Substitutions in a minibinder against a DUF4367 protein

The target is a DUF4367 domain-containing protein from Virgibacillus halodenitrificans.

Its sequence is: MRLREVYNVKKIILSLIISVISCSTVNASTEKPPSYEDMYPEWGYTSINEALSEVEDAFNKELRLPSRVPPIIFTHYFGKFDEPRRSFHAQYVNDRTPANHYKIDVRAAEDGIDFHERQVVDTYKLKNGATANYISLSQHHIGFHALVFNKDEWQYILSVDKRVAATVTPEVLVEIANSIENG

The starting minibinder, our first baseline, is: DEMDDDKPYLEEVLFEIEDKEDNQNIVVFKSKSGLYYAFIFDANMQLNFLIQLSKKEAEDYVEEFKEWSRKNQ

Predicted complex (target, then binder):
């Protein structure tokens, strides 16, 4: 059992690396930026609005997203409903400034991800009184910082690339979280 | 697709680590288009992340990972 799980994970990682690179091969010229419009659809991403519709159909209730976004520039926006895991994923990216990367990940609160206490950098109180945990997803310098909180029976994970954390601070993420309207 | 060119877009894997504490696998690689990336699989979240890097960032992260691996393996 455990050996098959490890083997499957490595096969999945290698397969994903192969599919990521395929969208760059057509324009191996020196000045073309990477094409997010080719990469994300191969991973099953579509529009944020389409992904929200899929969530509503699956759960028979509305998923409300923050009305505010981080104060950095994005060029592309993608959404995905991962049906096997019943989770929503949004990607905000910039094809000229790769550090401008913001993610919204949402799942039912009852299926929420538990994070190790070691990952918690600090905690914050949202406008509605809920506690939000500011975490580092990796012990390394690469990766994301995230704000994790529950609202309206959803778990939200708002993540930013660590390279922009000085601009998109935990206080900025709290402001974004507070922009989610009540249902 | 089993072709001898089945990986023409991947030029080089620079480093790979398995971080069991954070339940992550991280691969730093260079594509044939000359761009550098880190691919991260987070087993706790069951999610994949792709992070595009400059060449210098990729080299700096690889050195960080080598030092971490030496101390933790």
């Amino acid at each position: 059992m455990r050996l098959r799980e490890v083997y499957n994970v490595k096969k999945i990682i290698l397969s994903l690396i192969i599919s990521v690179i395929s969208c760059s091969t057509v324009n191996a010229s020196t000045e073309k930026p990477p094409s997010y419009e080719d990469m994300y659809p191969e991973w099953g991403y579509t529009s944020i609005n389409e992904a929200l519709s899929e969530v509503e159909d699956a759960f028979n209730k509305e998923l409300r997203l923050p009305s505010r976004v981080p104060p950095i520039i994005f060029t592309h926006y993608f959404g995905k409903f991962d049906e096997p895991r019943r989770s929503f994923h949004a990607q905000y990216v910039n094809d000229r400034t790769p550090a401008n990367h913001y993610k919204i990940d949402v799942r039912a609160a009852e299926d929420g991800i538990d994070f190790h206490e070691r990952q918690v950098v600090d905690t914050y109180k949202l406008k509605n009184g809920a506690t939000a945990n500011y975490i580092s997803l990796s012990q390394h310098h690469i990766g994301f910082h995230a704000l994790v909180f529950n609202k309206d029976e959803w778990q939200y994970i708002l993540s930013v690339d660590k390279r922009v954390a000085a601009t998109v601070t935990p206080e900025v993420l709290v402001e974004i979280a507070n922009s989610i309207e009540n249902g | 697709d089993e072709m001898d060119d089945d990986k023409p877009y991947l030029e080089e894997v620079l480093f790979e680590i398995e971080d069991k504490e954070d339940n992550q696998n991280i691969v730093v690689f260079k594509s044939k288009s000359g761009l550098y990336y880190a691919f991260i699989f987070d087993a706790n979240m069951q999610l994949n992340f792709l992070i595009q890097l400059s060449k210098k960032e990729a080299e700096d992260y690889v050195e960080e990972f080598k030092e971490w691996s030496r101390k933790n393996q």

All the structures and binding outcomes we discuss are computed rather than measured.

We begin with L47V/L53F/E57F. The binder's strand residue L47 rests against target H89 and D105, its loop residue L53 touches target I142, and its helical E57 forms a salt bridge with target R163. The modelled interface deteriorates sharply. The binder shifts, V47 keeps only H89, and F57 trades the salt bridge for packing on target H141 and I142. Either loss could contribute.

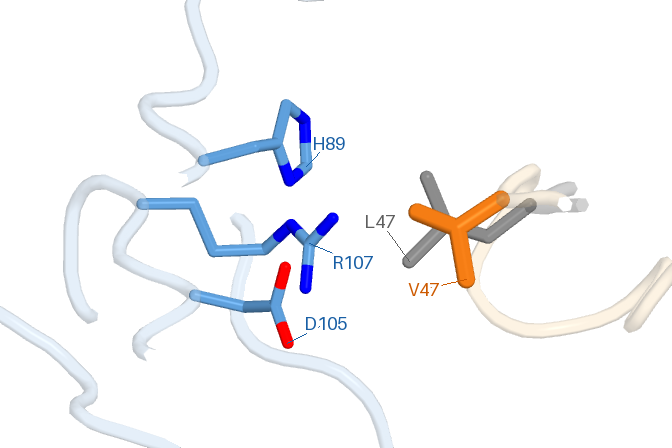
Binder L47V, with the old side chain gray, the new one orange, and target H89, D105 and R107 blue. Here and below, any dashes link polar atoms that lie close in one sampled model; the discussion ignores those that don't recur across predictions.

Next, F49I changes a binder strand residue that lies against target K103 and F144. This variant is expected to be a weaker binder. Isoleucine reaches both partners, but the pose moves, suggesting that a flat ring fits better between the lysine chain and the target's own ring.

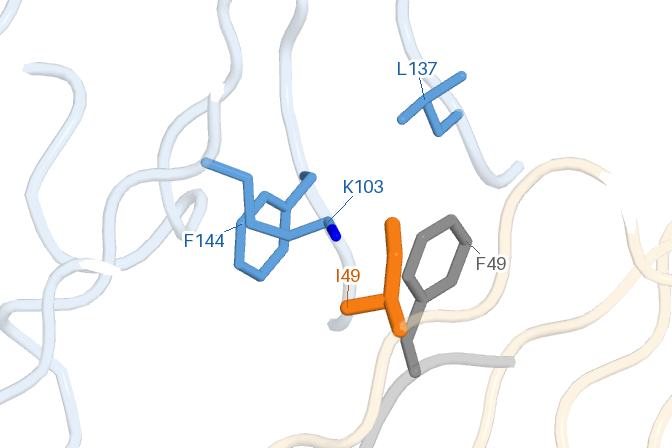
Binder F49I beside target K103, L137 and F144.

F49W puts tryptophan in place of the same phenylalanine, facing target K103 and F144. The calculation disfavors it. Again both contacts survive while the binder moves, so size and shape probably matter as well as aromatic character.

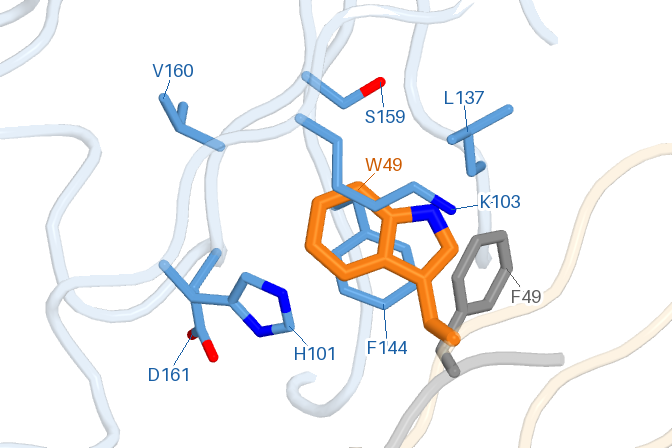
Binder F49W among target residues including K103, L137 and F144.

Now take D19N/F29D/E57F. In the binder's strands, D19 hydrogen-bonds to target Q139 and H140, and F29 touches target I17 and I21; binder E57 pairs with target R163. The combination is predicted to be strongly deleterious. The binder cannot be placed reliably, so there are no new contacts to interpret, though putting a charge beside two isoleucines and removing a salt bridge are plausible costs.

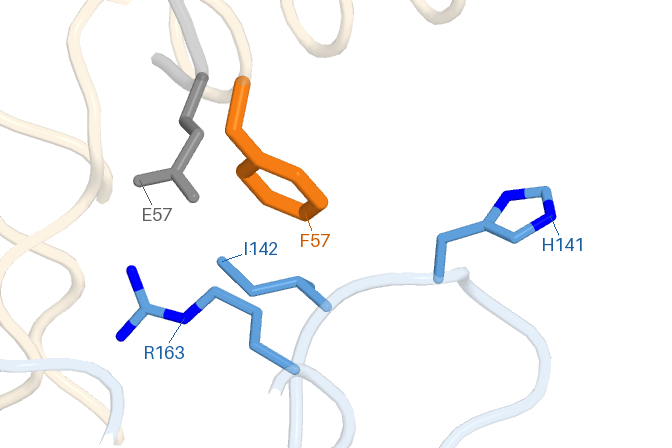
Binder E57F, laid onto the baseline pose, near target H141, I142 and R163.

V27I/L50W/L53W enlarges three hydrophobic binder residues. Strand residue V27 meets target I13 and I17, strand residue L50 meets target V20, M39 and W43, and L53 meets target I142. Here the modelled interface deteriorates. I27 only grazes I13, W50 keeps M39 and W43, and W53 stays on I142. Binder I51 and F65 both lose I142, perhaps because the added bulk crowds them away.

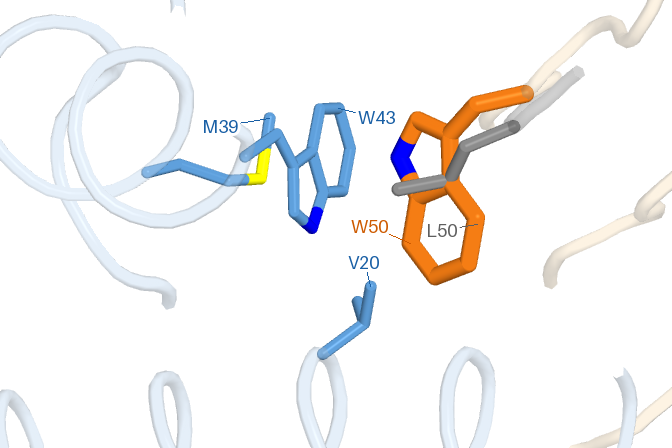
Binder L50W with target V20, M39 and W43.

In D6N/Q46I/N48G, the main contact at stake is a hydrogen bond from binder strand residue Q46 to target R85. Binder D6, in the first helix, and N48 merely brush target I18 and L16, respectively. The calculation strongly disfavors this variant and finds no dependable pose. Isoleucine cannot make that side-chain hydrogen bond, and glycine may loosen the strand, but we cannot separate their effects.

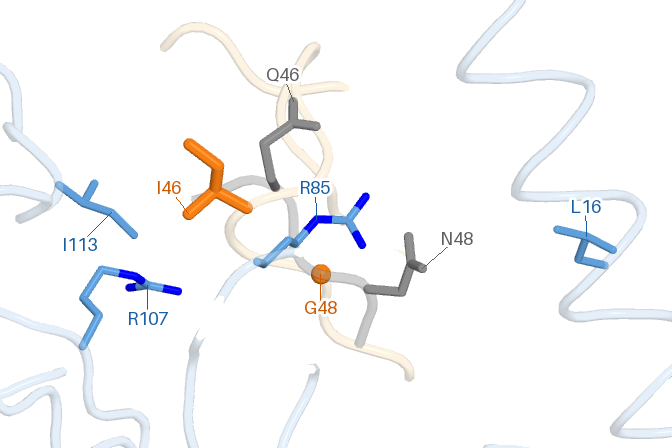
Binder Q46I/N48G with target L16, R85, R107 and I113.

Consider L10I/M45I/Y61F. In the binder's loops, L10 touches target I17 and I21, and M45 reaches target F115, L137 and I157. In its second helix, Y61 lies on target H141 and I142. The result is expected to be a much weaker binder. I10 loses I21, F61 exchanges H141 for target H140, and I45 touches target I113 and F115 only. Methionine's long, flexible chain may reach further into this hydrophobic patch, although that substitution is not tested alone.

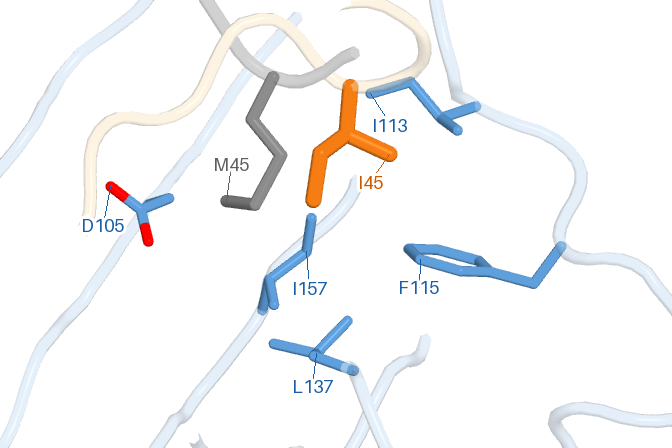
Binder M45I with target D105, I113, F115, L137 and I157.

Y61E, by itself, replaces the binder tyrosine on target H141 and I142 with an acid. It is predicted to be neutral, and we keep the baseline. Glutamate touches the same two residues, which suggests that its methylene groups supply enough packing without a ring.

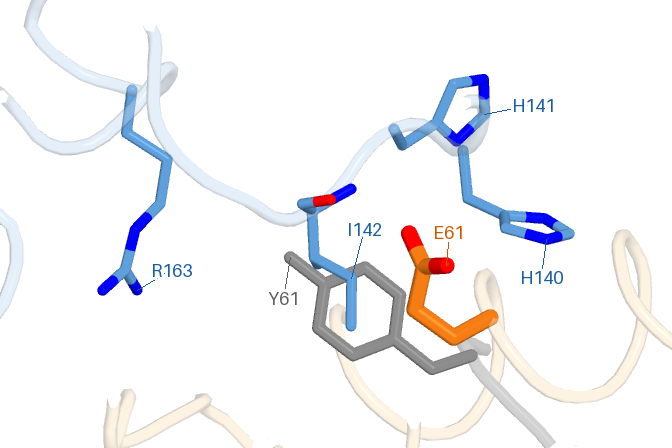
Binder Y61E with target H140, H141, I142 and R163.

L47I moves a branch point in the binder side chain that contacts target H89 and D105. The modelled interface deteriorates greatly. Isoleucine now meets target I113 and F115 instead, and the pose shifts. Branching next to the backbone may fit poorly here, which would also agree with the earlier valine variant.

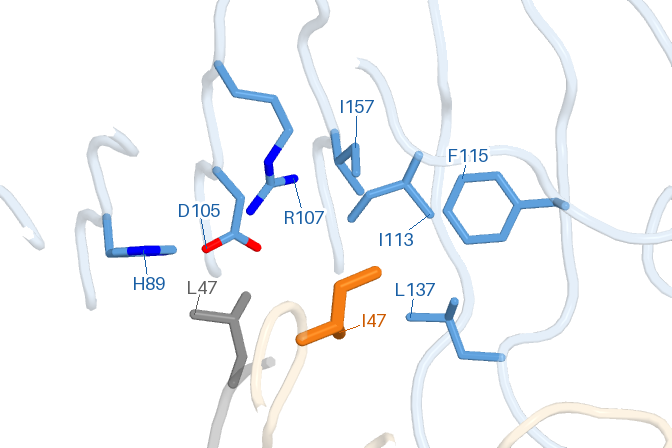
Binder L47I among target residues including H89, D105, I113 and F115.

D19F/D22G/Y61E combines the Y61 substitution, facing target H141 and I142, with changes to two binder acids. D19 hydrogen-bonds to target Q139 and H140, while loop residue D22 pairs with target R118 and bonds to the Q139 backbone. This set is heavily disfavored by the calculation. F19 only packs against H140, G22 has no lasting contact, and E61 keeps just I142. Since Y61E alone is neutral, the lost polar network is the likelier cause.

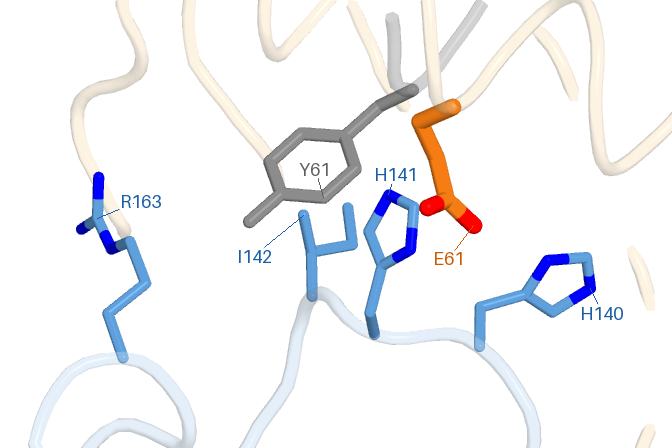
Binder Y61E within this triple substitution, beside target H140, H141, I142 and R163.

With I17N/Q24M/L47Q we alter three binder strands. I17 touches target H140, Q24 hydrogen-bonds to the backbone of target L137, and L47 sits on target H89 and D105. The prediction is a weaker binder. N17 loses steady contact, M24 packs against target L137 and S138, and Q47 hydrogen-bonds to H89. That new bond apparently does not offset the losses.

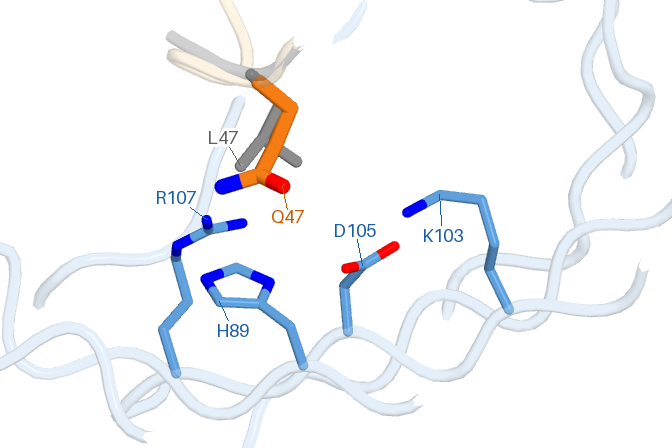
Binder L47Q with target H89, K103, D105 and R107.

Then comes Y9I/Q24W/E64H. Binder Y9, in the first helix, covers target I18, I21 and S22; Q24 bonds to the target's L137 backbone; and E64, in the second helix, bonds to both backbone and side chain of target H141. Together the substitutions are predicted to be deleterious. I9 touches target I17 and I21, W24 skims target S138, and H64 bonds to target H140. Giving up the bonds to the target backbone may be the cost.

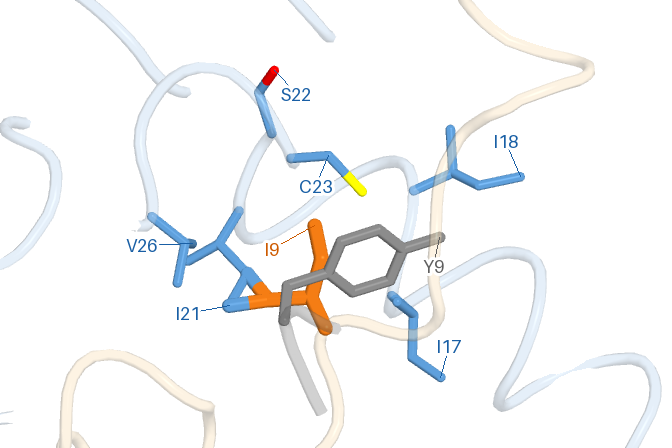
Binder Y9I, with the old binder laid onto the new pose, near target I17, I18, I21 and S22.

W68I replaces a tryptophan in the binder's second helix that lies across target Q139 and H140 and hydrogen-bonds to Q139. The modelled interface deteriorates. Isoleucine retains only H140, probably because it lacks both the indole's reach and its hydrogen-bond donor.

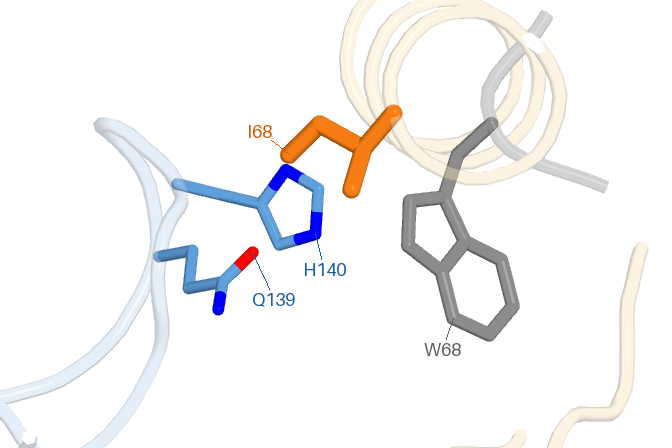
Binder W68I with target Q139 and H140.

In D19Q/Q46E/L50F, binder D19 starts out bonded to target Q139 and H140, Q46 bonded to target R85, and L50 against target V20, M39 and W43. The calculation disfavors the variant. In a shifted pose, Q19 keeps only H140, F50 keeps M39 and W43, and E46 bonds through its backbone to target R107 instead of pairing with R85. The lost side-chain hydrogen bonds may be responsible.

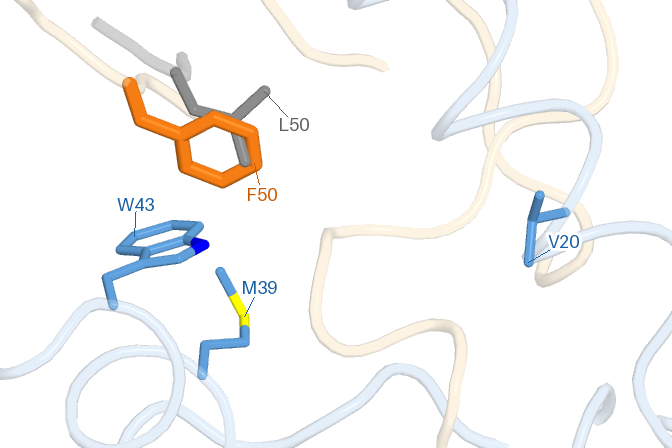
Binder L50F with target V20, M39 and W43.

Now consider D5L/L47S/F65L. Binder D5, in the first helix, has no stable partner; L47 touches target H89 and D105; and F65, in the second helix, touches target H140 and I142. The modelled interface improves greatly, and this becomes the baseline. L5 still lacks a partner, L65 keeps H140, and S47 hydrogen-bonds to target K103. A small hydroxyl may suit this charged patch better than leucine does, but the gain belongs to the three substitutions together.

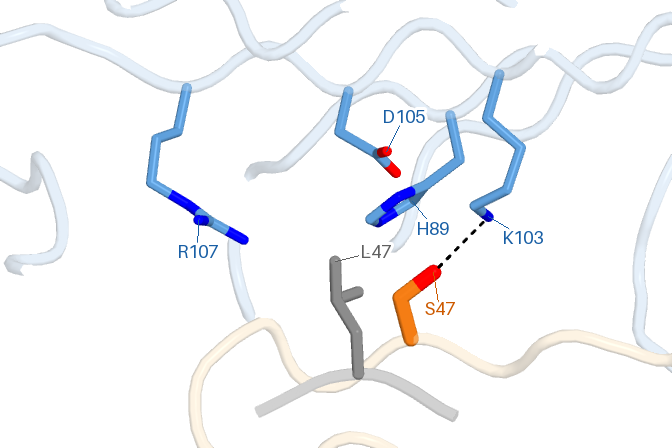
Binder L47S with target H89, K103, D105 and R107.

On that baseline, D6V changes a residue in the binder's first helix that has no steady target contact. It is predicted to be beneficial, and we carry it forward. Valine itself only brushes target W43, but the pose shifts: binder L5 now packs against W43 and bonds to it through its own backbone, while binder E2 forms a salt bridge with target R85. The benefit therefore looks indirect, perhaps from letting this helix settle against the target.

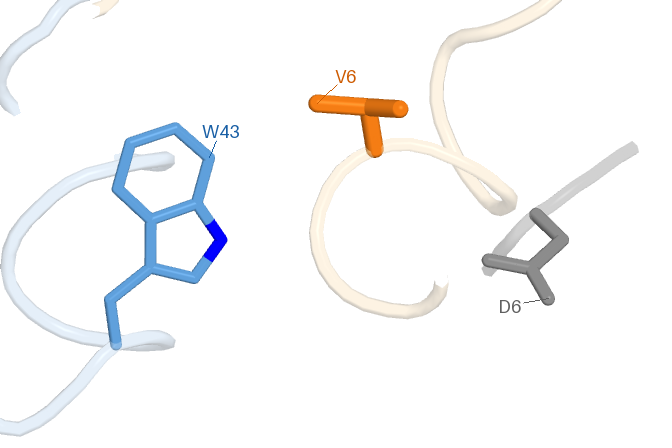
Binder D6V near target W43, with the old binder laid onto the new pose.

The best design overall carries D5L/D6V/L47S/F65L and is expected to be a much stronger binder than the start.

Its sequence is: DEMDLVKPYLEEVLFEIEDKEDNQNIVVFKSKSGLYYAFIFDANMQSNFLIQLSKKEAEDYVEELKEWSRKNQ

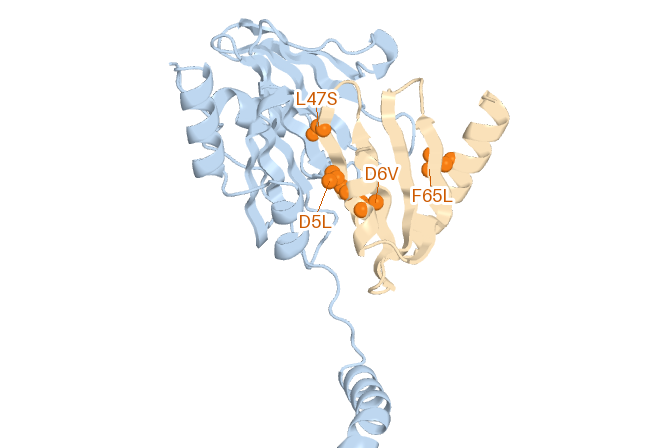
The final complex, with the target pale blue, the binder pale orange, and the side chains that differ from the start as orange spheres.

So what does this target want? Along the binder's fourth strand and the loop before it, the predictions favor matching each side chain to its own patch: a long hydrophobic M45 for target F115, L137 and I157, a polar Q46 for target R85, a small polar S47 for target K103 and D105, phenylalanine at 49 for target F144, and leucine at 50 for target M39 and W43. Single substitutions argue against isoleucine at 47 or 49 and tryptophan at 49; the other preferences are inferred from combined changes.

Around the target's Q139 to I142 loop, the predictions favor keeping binder W68 and, less certainly, the hydrogen-bonding acids D19, D22 and E64, along with E57 for target R163. Binder position 61 tolerates losing its ring. In the first helix, they favor hydrophobic residues over aspartates at 5 and 6, near target W43, where binder Y9 also lies in the final model. Variants that trade hydrogen bonds or salt bridges for hydrophobic bulk are consistently disfavored.